# Reading an antibody interface with an acyl carrier protein

Our target is an acyl carrier protein from Henriciella sp., a member of a family that ferries growing acyl chains between enzymes.

Target sequence: MQINPDLILDYFGNELFIDTSEITNETVLFSSGLIDSFNMINLIMFIEETCQTKITPSEITLDNLDSIEKILTFLSDRSTGD

Starting antibody Fv: VH: EVQLQESGAELMKPGASVKISCKATGYTVADHHTEWIKQRPGHSLEWIGEIFPKRGYIYYNEKVKGKVTFTADASSNTAYMQLSSLTSEDSAVYYCARAAEAGNYWGQGTTLTVSS VL: DIELTQSPATLSVTPGDSVSLSCRASQSVDFFLHWYQQKSHESPRLLIKYGSSRASGIPSRFSGSGSGTDFTLSINSVETEDFGVYFCQQTLSEQETFGGGTKLDIK

Co-folded model of the target and the binder:
């Protein structure tokens, strides 16, 4: 299954109970405090289950995860290889 | 249906090398992490390392650095683990598995016996 | 390396009993702790990932709790098919490790 912005927003609203009305693809998620570290693990599990992949601890970085845009870029780079 | 099929049991002499295979069915091995786990009789599980072929990601347990090499072949959809300079401490069952985070699929195990 | 210490080493119970198995990490692994079951002559089977999330197809009598250094696997009303060895695994460190296991025996 491919992940897209709407799937991530639906997860935020439905499973994490976050108000998504002002969240854009560029919204800072973790370093802003909008999403805490517990919910970061829940997001990682959601991505792993949806994409059927492993996210290694070294890949759990703000550069990869701190916005929807960064998450999607990170996942796109994984599927095409370097 | 997802399956991992490992190669058969191996009886080897000290100092030799062996290559254990892990053929994937139901998914493309190049698109996933494949982990390798060792279990000596009566002992716990020991993580050996992992490979993600498409990304060129390979990571070995530091304790086996220089003894183990992971490869994968896209045309046969098979991951491999080669063990070199075998000793009696390498006698174990070796599992390949798809990472726990990506699902729960394990090979049936390959028994390696190293004896003089 | 992060050491995982499982206790007790062996636990003898009667079907229907409820049990708790402990896994203690030598340093925090946050939530990067997973539980496996291994029956005799079988490959391990994932039960719980990330401390508390049941893997697909795992009965609700299995539950996990804890974070950081102290984790518990609980089995409510043990069934005969539950006997075997249980291992914890941490994946926070790139040097992944397993615990020594807890053997669940029939009394």
């Amino acid at each position: 299954m491919q992940i897209n912005p709407d799937l991530i927003l639906d997860y935020f609203g439905n499973e994490l109970f976050i108000d998504t009305s002002e969240i854009t693809n560029e919204t800072v998620l973790f370093s802003s405090g909008l999403i805490d570290s517990f919910n970061m693990i829940n997001l990682i599990m959601f991505i792993e289950e949806t994409c059927q992949t492993k996210i290694t601890p070294s890949e759990i970085t703000l550069d990869n995860l701190d916005s929807i845009e960064k998450i999607l870029t990170f996942l796109s780079d994984r599927s095409t290889g370097d | 249906e997802v399956q991992l099929q490992e190669s058969g049991a191996e009886l080897m002499k000290p100092g030799a090398s062996v290559k254990i295979s892990c053929k994937a069915t139901g998914y493309t091995v190049a698109d996933h992490h494949t982990e390798w786990i060792k279990q000596r009789p009566g002992h716990s599980l020991e993580w050996i390392g992992e490979i993600f072929p498409k990304r060129g990601y390979i990571y070995y347990n530091e304790k086996v650095k220089g003894k183990v090499t992971f490869t994968a072949d896209a045309s046969s959809n098979t991951a491999y683990m080669q063990l070199s300079s075998l000793t009696s401490e390498d006698s174990a069952v070796y599992y390949c598995a798809r990472a726990a985070e990506a699902g729960n699929y394990w090979g049936q195990g390959t028994t390696l016996t190293v004896s003089s | 390396d992060i050491e995982l210490t499982q206790s007790p080493a062996t636990l003898s119970v009667t079907p229907g009993d409820s049990v708790s198995l402990s896994c203690r990490a030598s340093q925090s692994v946050d939530f990067f702790l997973h539980w496996y079951q291994q029956k005799s002559h079988e490959s391990p089977r994932l039960l719980i990932k990330y401390g508390s999330s049941r893997a697909s197809g795992i009965p609700s009598r299995f539950s996990g709790s804890g974070s950081g250094t102290d984790f518990t696997l609980s089995i409510n009303s043990v069934e005969t098919e539950d006997f075997g060895v249980y291992f914890c695994q941490q994946t926070l460190s790139e040097q992944e490790t397993f615990g020594g296991g807890t053997k669940l025996d029939i009394k």

The site is largely helical, with a hydrophobic patch around Phe38, Ile41 and Met45, acidic Glu48 and Glu49, a loop carrying Lys54, and a stretch around Arg78. Binder residues take H: or L: for the heavy or light chain, numbered sequentially along each; unprefixed residues belong to the target.

Every structure and outcome here comes from prediction, not experiment. We compare each candidate with the current lead, beginning with the starting antibody.

## L:Tyr50Val

L:Tyr50, in CDR-L2, rests against Met45 and Glu48 and hydrogen-bonds to the latter. In the model, substituting valine seems to diminish affinity sharply. No reliable pose emerges; valine probably lacks the reach, and has no hydroxyl to offer Glu48.

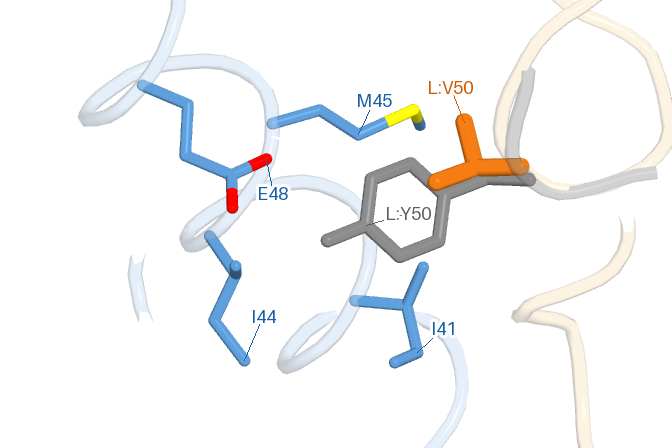
L:Tyr50Val laid onto the earlier pose near Met45 and Glu48, with the old side chain gray, the new orange and the target blue. Here and below, any dashes link polar atoms that lie close in one sampled model; a bond that most other predictions lack is treated as absent in the text.

## H:Arg55Glu and L:Tyr50Phe

H:Arg55, in CDR-H2, forms a salt bridge with Glu59 while lying against like-charged Arg78; L:Tyr50 holds Met45 and Glu48. After these substitutions, predicted affinity is much lower, and the pose is uncertain. Placing an acid near Glu59 and removing the tyrosine hydroxyl could each be responsible.

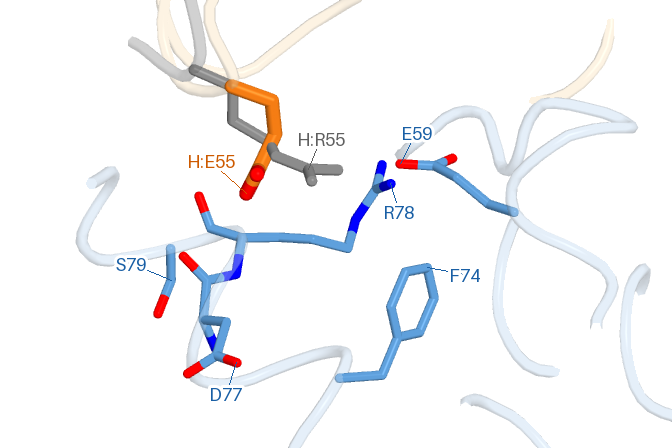
H:Arg55Glu laid onto the earlier pose near Glu59 and Arg78.

## H:Glu101Gln and L:Thr91Leu

H:Glu101, in CDR-H3, lies against Lys54 and like-charged Glu48, while L:Thr91 grazes Pro57. With both substitutions, we expect the antibody to bind more strongly, and this becomes the current lead. Glutamine keeps the packing without the charge, plausibly easing repulsion. Leucine still only grazes Pro57, though we cannot exclude a contribution from it.

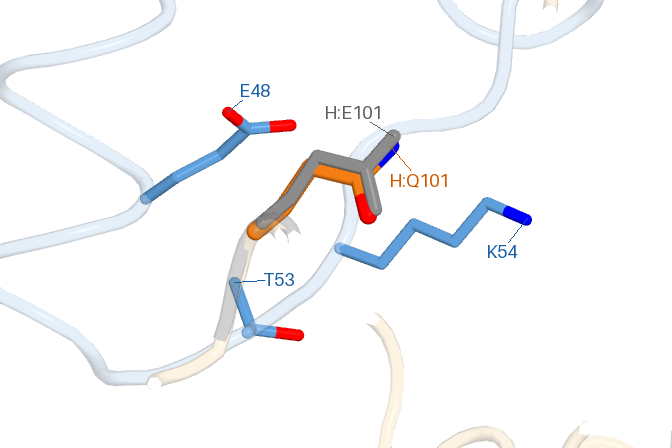
H:Glu101Gln beside Glu48, Thr53 and Lys54.

## L:Lys49Arg and L:Glu96Trp

Framework residue L:Lys49 pairs with Glu49, and L:Glu96, in CDR-L3, with Lys54. After these substitutions, the binder likely binds far more loosely, with no dependable pose. Tryptophan puts bulk where an acid served Lys54, a reasonable suspect, although arginine may also hurt.

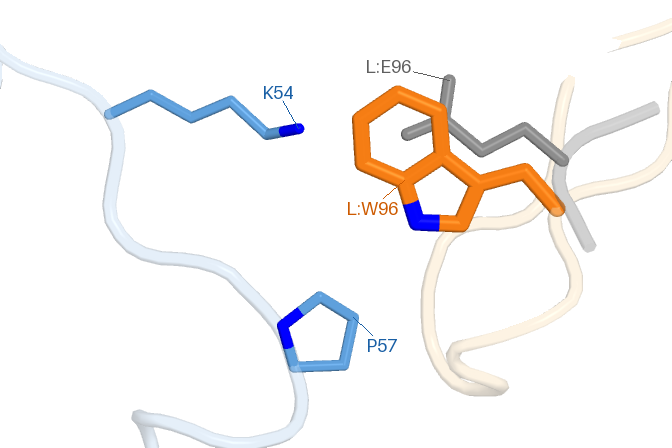
L:Glu96Trp near Lys54 and Pro57.

## H:His33Tyr and H:Gln101Pro

H:His33, in CDR-H1, contacts Lys54, and H:Gln101 contacts both Glu48 and Lys54. This pair seems to diminish predicted affinity greatly. Tyrosine adds packing with Thr56 and Glu59 and a hydrogen bond to Glu59, but proline loses Lys54. Its rigid backbone may also distort the loop.

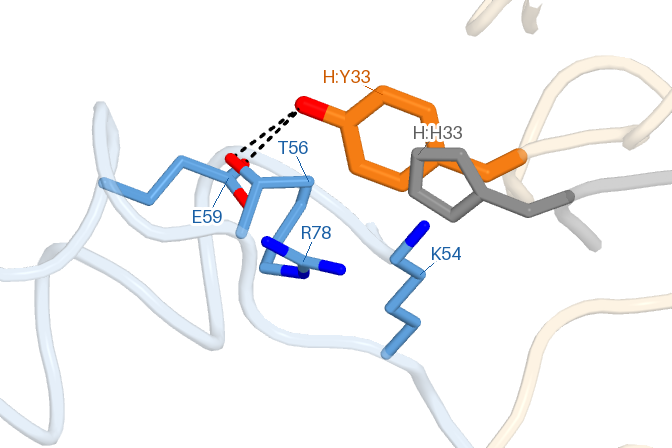
H:His33Tyr among Lys54, Thr56 and Glu59.

## L:Phe31Leu and L:Glu94Phe

L:Phe31, in CDR-L1, covers Phe38 and Ile41, while L:Glu94 hydrogen-bonds to Ser58. After these substitutions, computed affinity is lower. Leucine keeps both neighbours, but the new phenylalanine finds no lasting partner. The lost hydrogen bond or leucine's smaller surface could explain it.

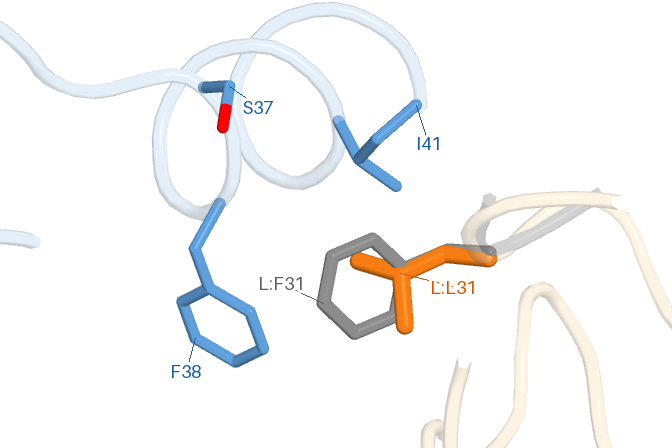
L:Phe31Leu beside Phe38 and Ile41.

## H:Arg55Lys, H:Ala100Val and L:Ser52Phe

In the current lead, H:Arg55 hydrogen-bonds to the Asp77 backbone, close to Arg78. Neither H:Ala100 nor L:Ser52 touches the target consistently. With these substitutions, the antibody is predicted to bind more strongly, so all three carry forward.

L:Phe52 now covers Phe38, Ile41 and Met45, while lysine merely brushes Asp77 and valine remains out of steady contact. Elsewhere, hydrogen bonds form to Ser79 and Glu59, and the one to Ser58 disappears. Burying the hydrophobic patch is an attractive explanation, but nothing isolates it.

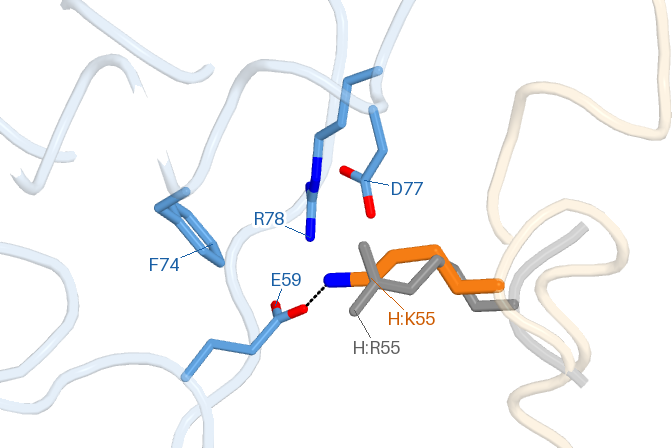
H:Arg55Lys near Glu59, Asp77 and Arg78.

## H:Lys55Arg, H:Gln101Phe and L:Phe52Asn

H:Lys55 brushes Asp77, H:Gln101 meets Glu48 and Lys54, and L:Phe52 covers the hydrophobic patch. After these substitutions, the binder likely binds much more loosely, and the model cannot place it reliably. We may have the chemistry backwards, with a ring among charges and an amide against nonpolar side chains.

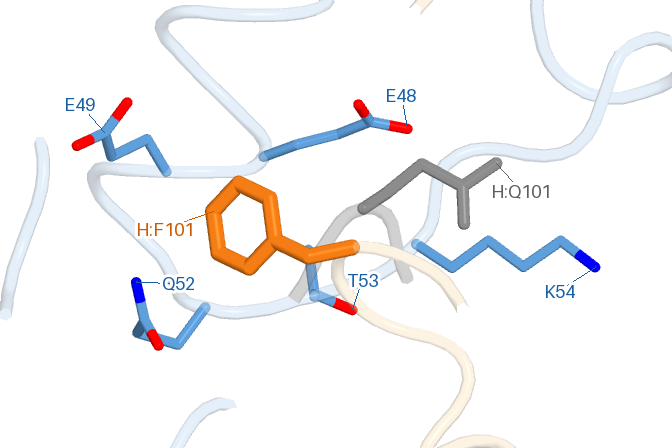
H:Gln101Phe near Glu48, Gln52 and Lys54.

## H:Gln101Glu and L:Phe52Ser

This candidate restores starting residues at H:Gln101, beside Glu48 and Lys54, and at L:Phe52, over Phe38, Ile41 and Met45. The reversal seems to diminish predicted affinity severely, leaving no trustworthy pose. At least one of these residues apparently matters, through neutrality near Glu48 or hydrophobic cover.

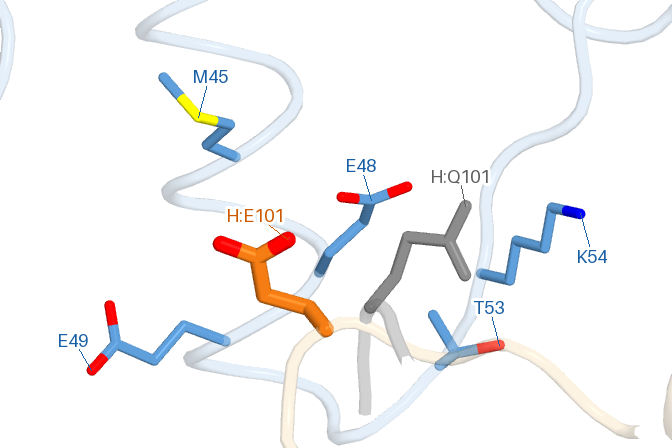
H:Gln101Glu near Glu48, Glu49 and Lys54.

## H:Lys54Glu, L:Lys49Arg and L:Leu92Phe

The binder's H:Lys54 hydrogen-bonds to the Ser79 backbone; L:Lys49 and L:Leu92 only skim Met45 and Pro57, respectively. After these substitutions, modelled affinity is far lower. Arginine gains Met45 packing and a Glu49 salt bridge, and phenylalanine still skims Pro57. Glutamate disengages, perhaps repelled by Asp77 and Asp82, and packing on Gln52 and Glu48 is lost elsewhere.

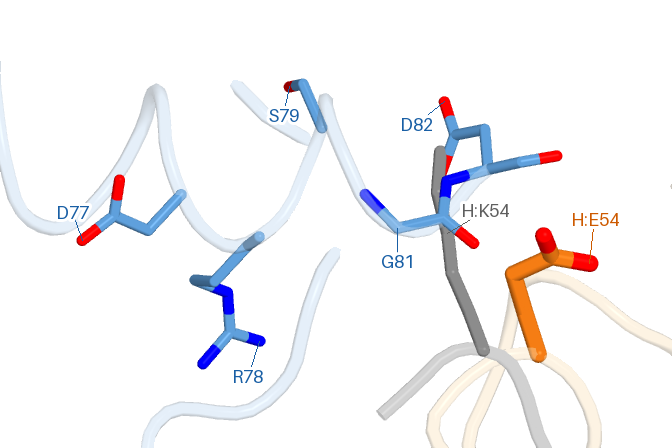
H:Lys54Glu near Asp77, Ser79 and Asp82.

## H:Ala102Ser and L:Lys49Arg

H:Ala102, in CDR-H3, nestles against Gln52 and Thr53, and L:Lys49 skims Met45. With these substitutions, we expect much weaker binding. Arginine again reaches Met45 and Glu49, but serine only grazes Glu48 and Gln52. Alanine's nonpolar methyl may fit better; equally, every candidate with this arginine has fared poorly.

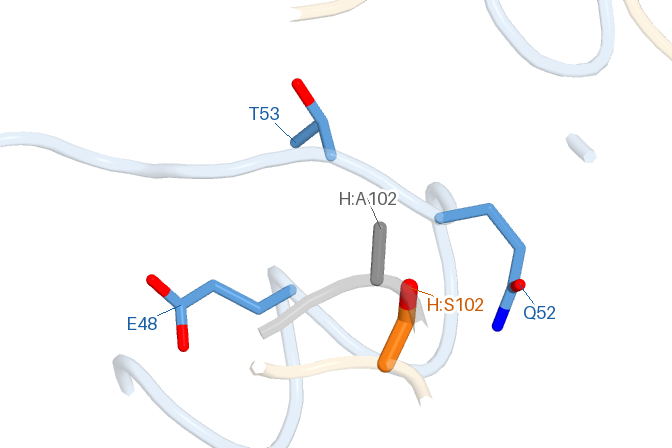
H:Ala102Ser near Glu48, Gln52 and Thr53.

## H:Lys55Tyr, H:Gln101Pro and L:Phe31Tyr

H:Lys55 brushes Asp77, H:Gln101 contacts Glu48 and Lys54, and L:Phe31 covers Phe38 and Ile41. After these substitutions, the binder likely binds far more loosely. H:Tyr55 gains packing and hydrogen bonds to the Arg78 and Ser79 backbone, and L:Tyr31 keeps its neighbours. Proline again loses Lys54, making it a suspect, though never tested alone.

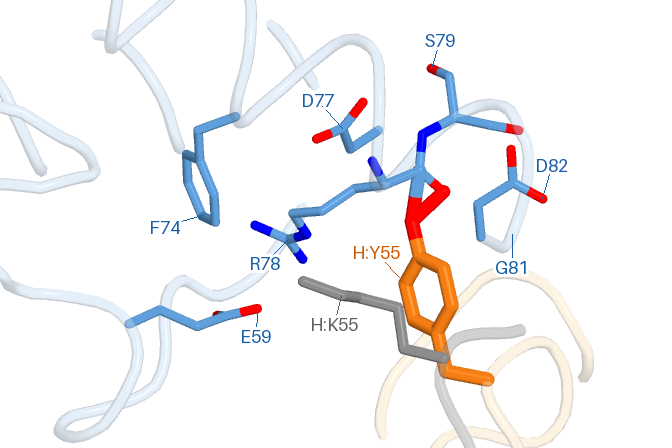
H:Lys55Tyr near Arg78, Ser79 and Gly81.

## H:Gln101Ser

Here only H:Gln101 changes, at its place against Glu48 and Lys54. Serine seems to diminish predicted affinity. Yet it keeps both neighbours and adds hydrogen bonds to the Thr53 and Lys54 backbone, so the contacts do not explain the result. Perhaps glutamine's length fills the space better.

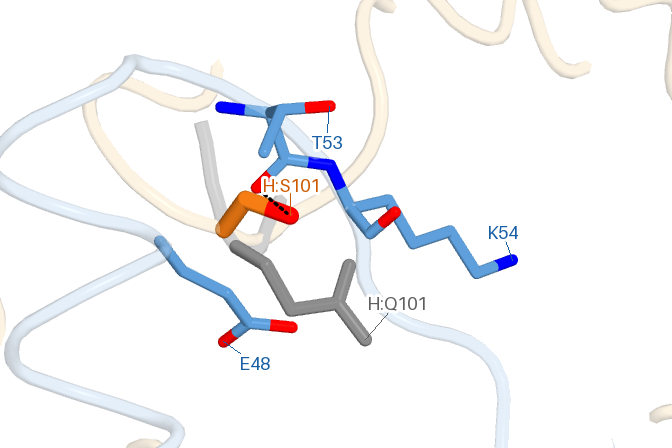
H:Gln101Ser beside Glu48, Thr53 and Lys54.

## H:Phe52Trp

The heavy chain's H:Phe52, in CDR-H2, makes only glancing contact with Arg78. After substitution with tryptophan, predicted affinity is higher, and this becomes the current lead. The larger ring settles against Arg78, plausibly because its broad, electron-rich face suits arginine. Nearby, H:Lys54 gains Thr80, Gly81 and a backbone hydrogen bond with Asp82, while H:Tyr57 loses its bond to Glu59.

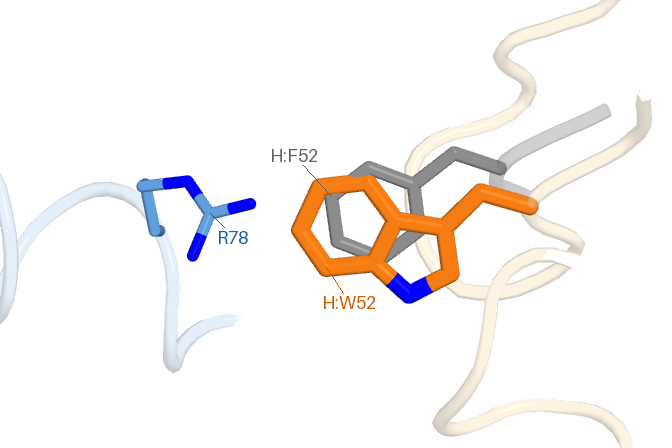
H:Phe52Trp beside Arg78.

## H:His33Tyr and H:Gln101Ser

H:His33 and H:Gln101 both contact Lys54, and the glutamine also meets Glu48. With both substitutions, the antibody is expected to bind less strongly. Tyrosine adds Thr56, while serine hydrogen-bonds to Glu48 but loses Lys54. Serine was unfavorable alone, so it may account for the decline.

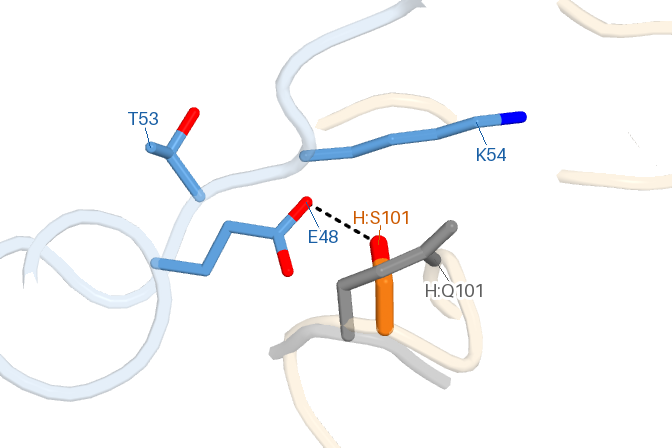
H:Gln101Ser near Glu48, Thr53 and Lys54.

## L:Phe32Met and L:Leu92Asn

L:Phe32, in CDR-L1, rests on Ile41 and Ile60, while L:Leu92 grazes Pro57. After these substitutions, the binder likely binds about as before, and we keep the current lead. Methionine retains Ile60 but loses Ile41, and asparagine still grazes Pro57. Both positions appear to allow some latitude.

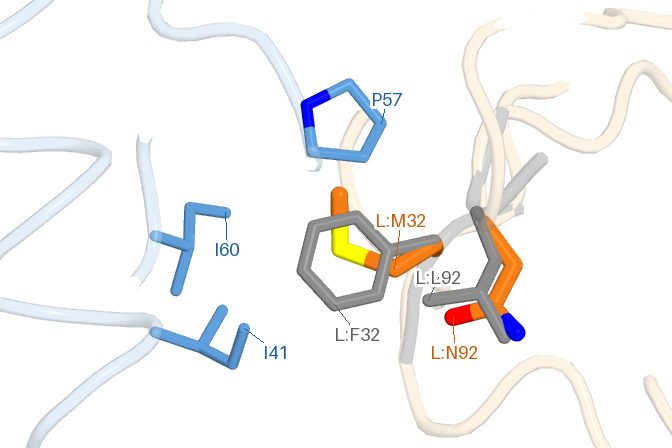
L:Phe32Met and L:Leu92Asn near Ile41, Pro57 and Ile60.

## The resulting design

The best design carries H:Phe52Trp, H:Arg55Lys, H:Ala100Val, H:Glu101Gln, L:Ser52Phe and L:Thr91Leu. It is predicted to bind far better than the start, with a confidently modelled interface.

Its sequence: VH: EVQLQESGAELMKPGASVKISCKATGYTVADHHTEWIKQRPGHSLEWIGEIWPKKGYIYYNEKVKGKVTFTADASSNTAYMQLSSLTSEDSAVYYCARAVQAGNYWGQGTTLTVSS VL: DIELTQSPATLSVTPGDSVSLSCRASQSVDFFLHWYQQKSHESPRLLIKYGFSRASGIPSRFSGSGSGTDFTLSINSVETEDFGVYFCQQLLSEQETFGGGTKLDIK

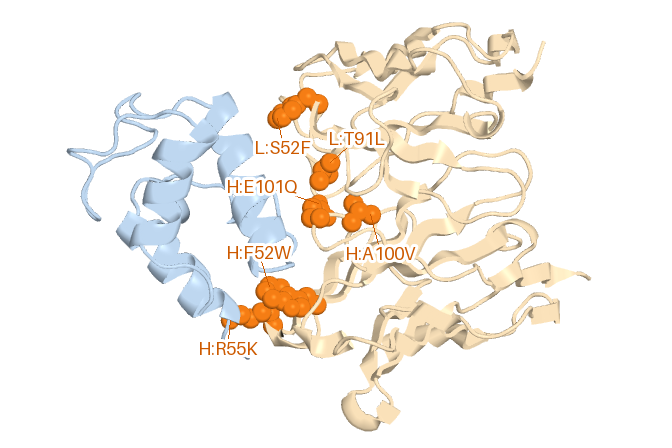
The final complex, with the target pale blue, the binder pale orange and side chains that differ from the start as orange spheres.

## What this target wants

The predictions favor aromatic cover for Phe38, Ile41 and Met45, supplied by L:Phe31, L:Phe52 and L:Tyr50, which also hydrogen-bonds to Glu48. Target Lys54 is met by acids at H:Glu35, H:Glu50 and L:Glu96, whereas H:Gln101, close to Glu48, appears best neutral, polar and fairly long. H:Trp52 gives Arg78 a broad ring, with H:Lys54 and H:Lys55 engaging the acidic tail.

The firmest evidence comes from single substitutions, which favor tryptophan at H:52 and argue against valine at L:50 and serine at H:101. Combined substitutions more tentatively warn against proline at H:101, arginine at L:49, acids facing acids, and giving up a partner of Lys54. Added hydrogen bonds alone do not guarantee better predicted binding.